Interviewer: The target is a Csu type fimbrial protein from Sphingomonas: MGVPNTSPWSLRVAVLTAMVGAATIAAPASAQTKTSTLDVGATVTKNCTVSASAIAFGGIDTTSTAARDGTGGISVTCTFGAGWSAAADKGQGADATVATRQMAGPNGDVLNYGLYKDDAHTVAWGDGTGETEEIADTGNGLAQPKPIYASIMPNQQTAHAGSYADQVTVTLTY

The starting binder is a nanobody: DVQLQASGGGSVQAGGSLRLSCVASQNIFDAWAVGWYRQVPGSQRERVALILGDNIKYAGSVEGRFTISRDNAKNSIYLQMNNLKPEDSAVYYCRALNGDAYWGQGTQVTVSS

With each chain numbered sequentially, where do they meet?

Designer: The structures and binding changes here are all computed, not measured. The nanobody covers target strands around G83 to S85, A136 to T138 and T173, plus an acidic loop from D127 to E134. Its CDR loops mainly meet the strands, while its framework residues Q44, R45 and R47 meet the acidic loop.

Interviewer: In the binder's CDR3, R95 forms a salt bridge with target E133, and L97 rests against E133 and A136. Is binding lost with R95S/L97K?

Designer: Yes, predicted binding declines sharply, and no reliable pose emerges. Serine cannot keep the salt bridge, and adding a lysine nearby apparently doesn't compensate, though either swap could be responsible.

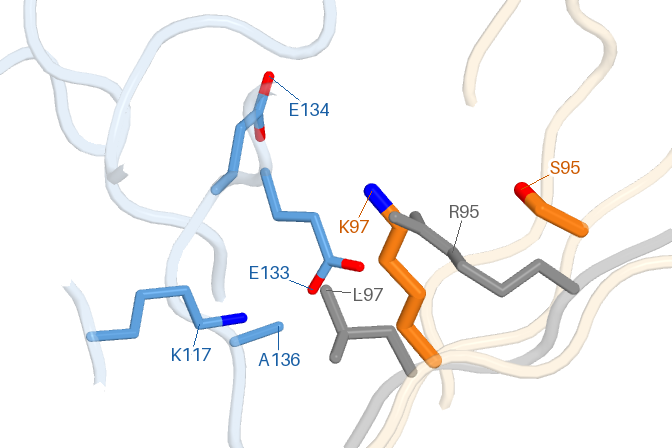
R95S/L97K near target E133, E134 and A136, with old side chains gray, new ones orange and target residues blue. Dashes in these pictures mark polar contacts in a single prediction; the discussion ignores those that don't recur across predictions.

Interviewer: Binder L52, in CDR2, lies against target G83, W84 and S85. True or false: changing it along with L97, as L52I/L97V, strengthens binding.

Designer: False; modelled binding gets much weaker, with no dependable placement. Both replacements stay hydrophobic but branch closer to the backbone, so shape may matter as much as greasiness.

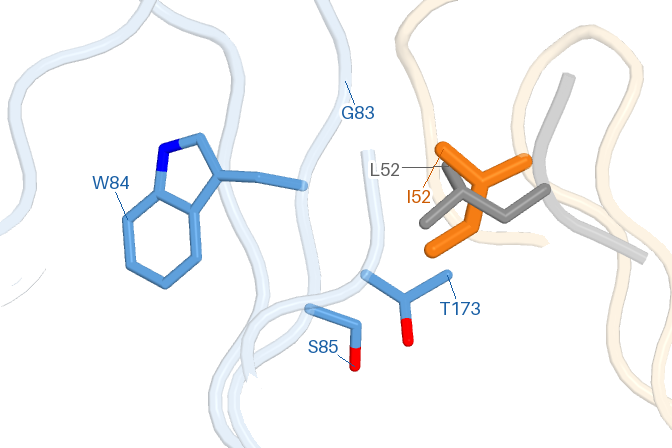
L52I beside target G83, W84, S85 and T173.

Interviewer: Binder G99, in CDR3, makes a backbone-to-backbone hydrogen bond with target A136. What's your best estimate: does L52F/G99A strengthen, weaken or preserve binding?

Designer: Weakens it greatly, by this estimate, and the new contacts are uncertain. Phenylalanine might crowd the target strand, or alanine might disturb a backbone shape that glycine allows.

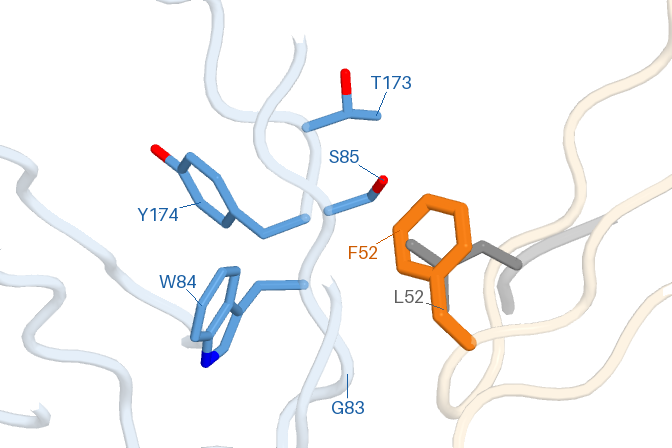
L52F beside target G83, W84, S85 and T173.

Interviewer: L97V/G99S changes both of those CDR3 contacts with target A136. Your verdict: a help, a hindrance or neither?

Designer: A large predicted hindrance, leaving no trustworthy pose. The shorter valine may fall short of the surface leucine covers, but I can't separate that from the serine's effect.

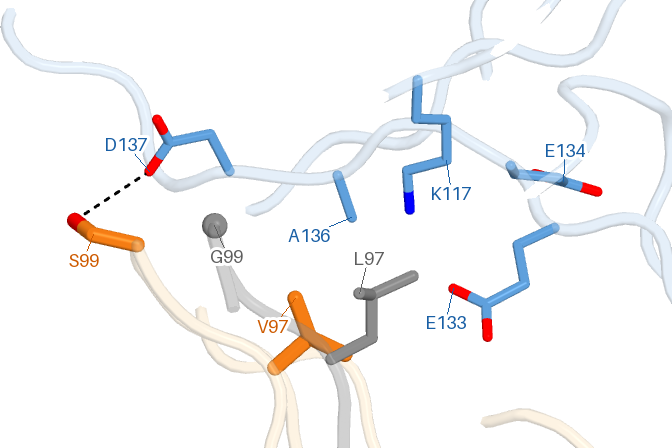
L97V/G99S near target E133, E134, A136 and D137.

Interviewer: Binder A31, in CDR1, sits against target T138, while K57, in CDR2, grazes target T173. Is binding lost with A31E/K57T?

Designer: Yes, computed binding falls steeply. There's no firm pose to inspect, but both swaps make the binder more negative, which plausibly suits this acidic site poorly.

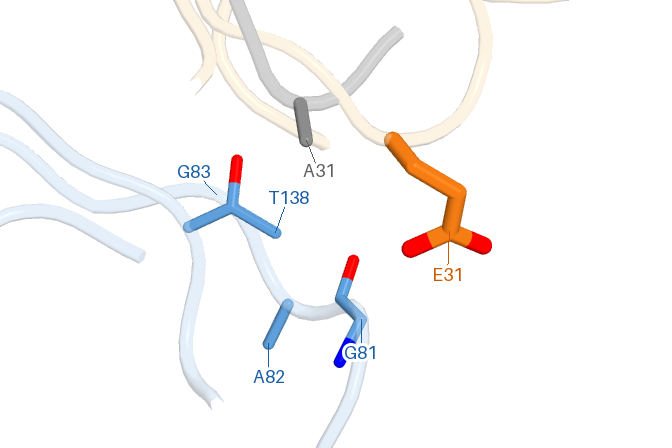
A31E near target G81, G83 and T138.

Interviewer: Back to the binder pair against target E133. True or false: R95K/L97N strengthens binding.

Designer: False; binding is predicted to be far weaker, and the arrangement is unclear. Lysine keeps the charge without arginine's broad hydrogen-bonding tip, and asparagine makes a hydrophobic contact polar. Either could be costly.

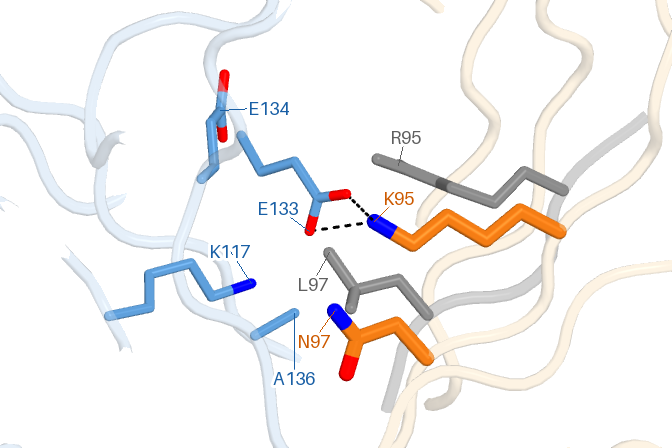
R95K/L97N near target K117, E133, E134 and A136.

Interviewer: A31L/A33V enlarges two CDR1 alanines, the first against target T138, the second just brushing A136. Would you estimate stronger, weaker or preserved binding?

Designer: Much weaker, by this estimate. The variant has no convincing placement; perhaps there is too little room for the combined hydrophobic bulk.

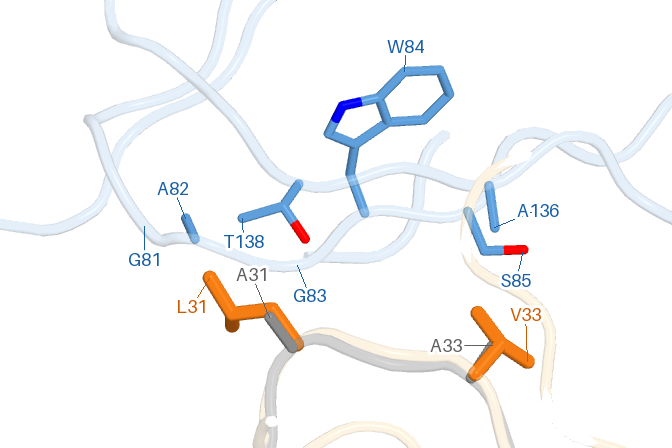
A31L/A33V laid onto the earlier design's pose, near target G83, S85, A136 and T138.

Interviewer: Binder A101, in CDR3, only skims target E133, where L97 makes fuller contact. Is L97V/A101S a help, a hindrance or neither?

Designer: A major hindrance in the model, without a settled pose. Every variant containing L97V has fared badly, suggesting leucine's reach matters, although that swap never appears alone.

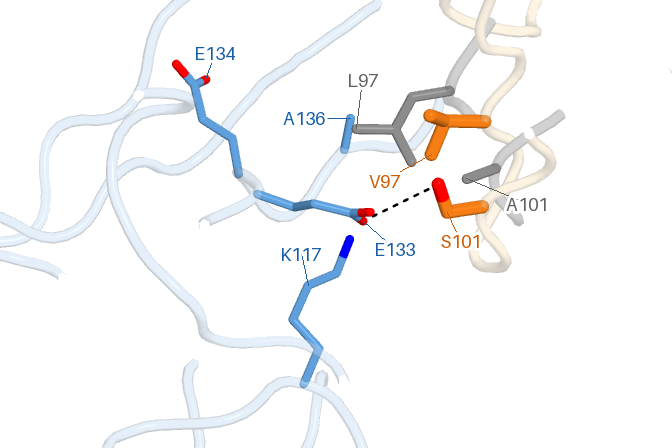
L97V/A101S near target E133, E134 and A136.

Interviewer: Binder N55, in CDR2, leans on target T173 and hydrogen-bonds to the Y174 backbone. Is binding lost with L52F/N55A, which also changes the leucine over target W84?

Designer: Yes, expected binding drops heavily, and the contacts can't be assigned. Alanine cannot make that side-chain hydrogen bond, and phenylalanine may again be too bulky.

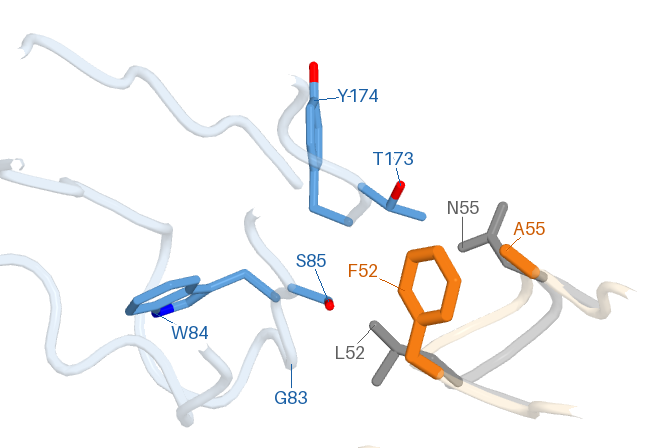
L52F/N55A laid onto the earlier design's pose, near target W84, T173 and Y174.

Interviewer: N55D/G99F alters the binder residues bonded to the backbones of target Y174 and A136. True or false: it strengthens binding.

Designer: False; predicted binding is much weaker, with no credible pose, so the starting sequence remains the best design so far. Aspartate adds negative charge and loses asparagine's hydrogen-bond donor, while phenylalanine may be a poor neighbor for target D137.

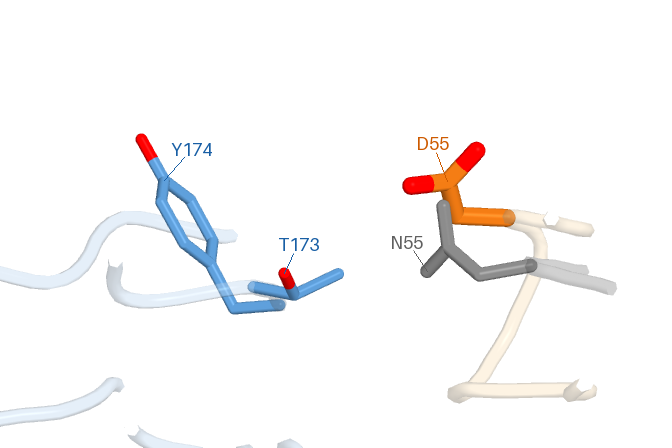
N55D beside target T173 and Y174.

Interviewer: Binder L50, in CDR2, lightly touches target E134. N98, in CDR3, lies against target D137 and hydrogen-bonds to T138. Does L50D/N98Y strengthen, weaken or preserve binding, by your estimate?

Designer: Weakens it severely, by this estimate, and the geometry is uncertain. Aspartate could repel target E134, and tyrosine probably cannot reproduce asparagine's short-range hydrogen bond.

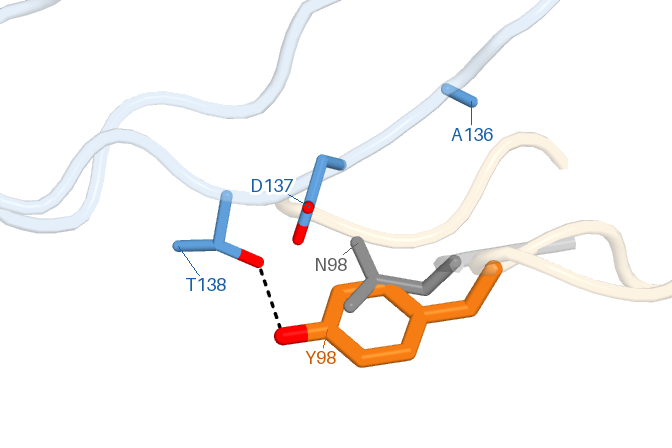
N98Y near target A136, D137 and T138.

Interviewer: N55H/G99R returns to the binder's links with target Y174 and A136. What's your verdict: help, hindrance or neither?

Designer: A predicted help, and this becomes the best design so far. H55 keeps the contact with target T173 and the bond to the Y174 backbone. R99 trades the A136 bond for packing and a salt bridge with target D137. Elsewhere, binder R95 switches its salt bridge from target E133 to E134, binder L97 gains contact with E134, and binder R47 loses contact with target G128. Charge pairing might explain why arginine fares differently from alanine, serine or phenylalanine at 99, but histidine may contribute too.

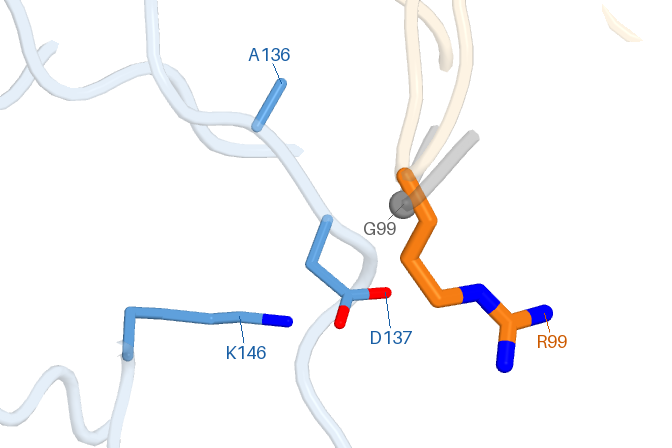
G99R near target A136, D137 and K146.

Interviewer: In that design, binder A31 grazes target G81 and G83, and binder L50 still brushes target E134. Is binding lost with A31S/L50V?

Designer: No, the model shows a gain, and both swaps carry forward. S31 lightly touches target G81, G83 and T138, V50 has no consistent target contact, and binder R47 loses its salt bridge to target E134. These contacts don't explain the improvement.

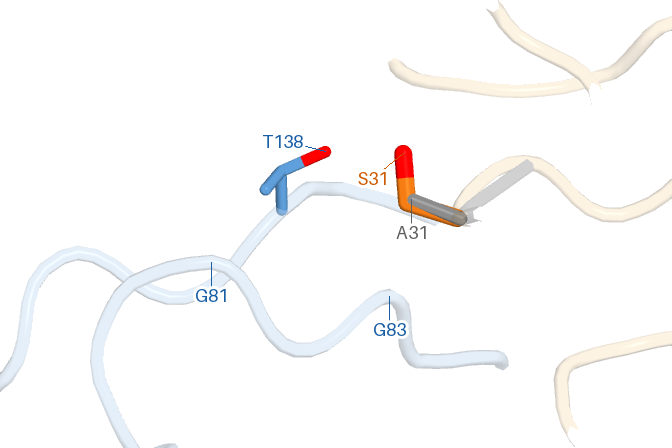
A31S near target G81, G83 and T138.

Interviewer: Binder L52 now covers target G83, W84, S85 and T173, while binder R95 only skims target E133 and E134. True or false: L52H/R95N strengthens binding.

Designer: False; computed binding gets far weaker, and no clear pose remains. A polar ring may fit leucine's patch badly, and arginine's charge may matter near the acidic loop even without close contact.

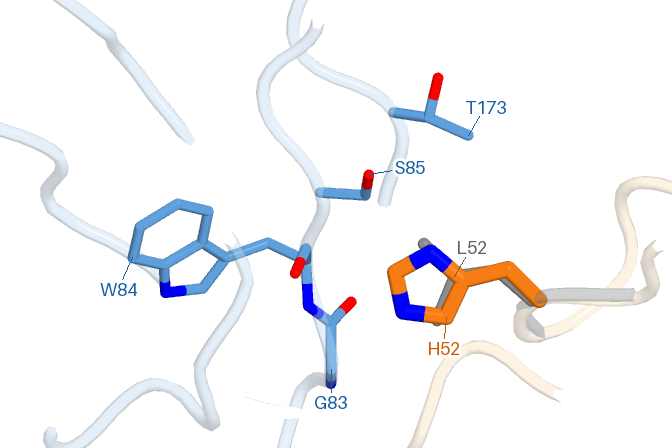
L52H laid onto the earlier design's pose, beside target G83, W84, S85 and T173.

Interviewer: Binder S31 has those light contacts, and N98 still meets target D137 and bonds to T138. What's your estimate for S31I/N98S: stronger, weaker or preserved?

Designer: Weaker, by this estimate. I31 grazes the same residues as serine did, whereas S98 only brushes target A136. Losing asparagine's packing and hydrogen bond seems the likelier cause, though neither swap is isolated.

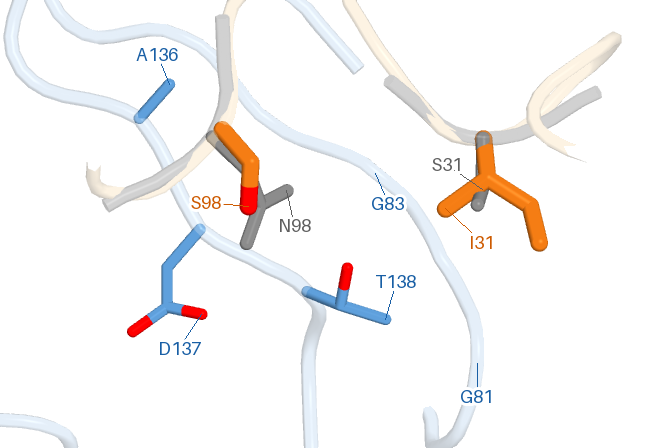
S31I/N98S near target G81, G83, A136, D137 and T138.

Interviewer: N98P/A101G replaces that same binder asparagine and the alanine skimming target E133. A help, a hindrance or neither?

Designer: A severe predicted hindrance, with no reliable placement. Proline removes the hydrogen-bonding side chain and constrains the backbone, while glycine loosens it, so CDR3 may lose its shape.

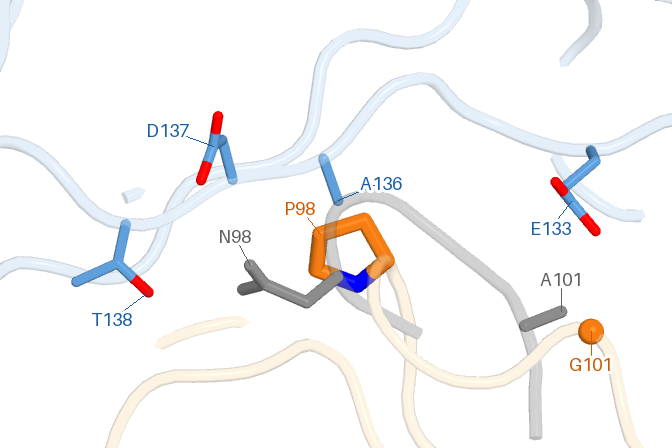
N98P/A101G laid onto the earlier design's pose, near target E133, A136, D137 and T138.

Interviewer: In the best design so far, neither A33 in CDR1 nor G53 in CDR2 consistently touches the target. Is binding lost with A33N/G53N?

Designer: No, predicted binding improves, and both swaps are kept. N33 hydrogen-bonds to target S85, N53 bonds to the backbone of target G83, and binder R47 regains its salt bridge with target E134. The asparagines plausibly add polar anchors on the strand that binder L52 already covers.

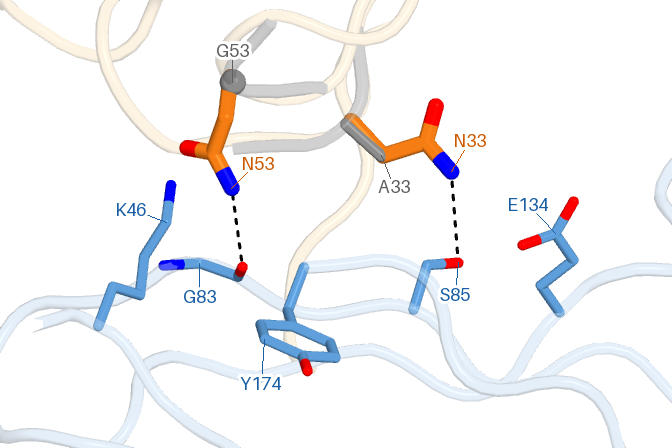
A33N/G53N with target G83, S85, E134 and Y174.

Interviewer: Which design comes out best overall?

Designer: The one carrying A31S/A33N/L50V/G53N/N55H/G99R. It is predicted to bind far better than the start, with a confidently modelled interface. Its sequence is: DVQLQASGGGSVQAGGSLRLSCVASQNIFDSWNVGWYRQVPGSQRERVAVILNDHIKYAGSVEGRFTISRDNAKNSIYLQMNNLKPEDSAVYYCRALNRDAYWGQGTQVTVSS

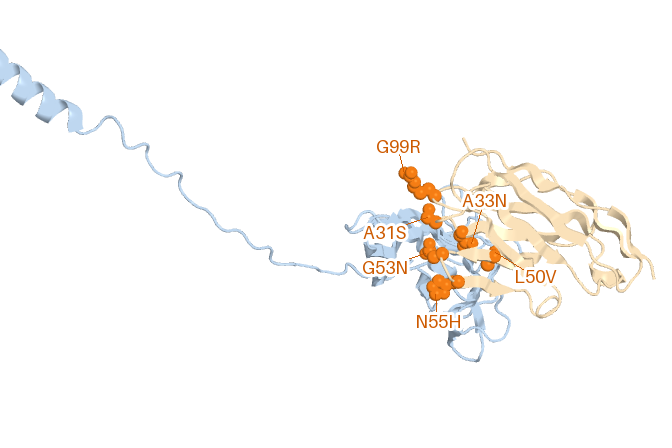
The whole final complex, with the target pale blue, the binder pale orange and side chains that differ from the start as orange spheres.

Interviewer: So what does this target want from a binder?

Designer: The predictions favor positive charge facing its acidic residues, with binder R47 at target E134 and binder R99 at target D137. The framework also holds the target loop, through Q44 and the R45 backbone at E131, and R47 at the D127 backbone. For packing, they favor leucine at binder positions 52 and 97. Around those, they favor neutral hydrogen-bonding side chains: binder N33, N53, H55 and N98, reaching target S85, the G83 backbone, the Y174 backbone and T138, respectively.

They disfavor variants that add acidic residues, put bulk at binder position 31, or replace binder L52, R95, L97 or N98, even with similar side chains. Because the swaps come in pairs, each single-position preference remains an inference.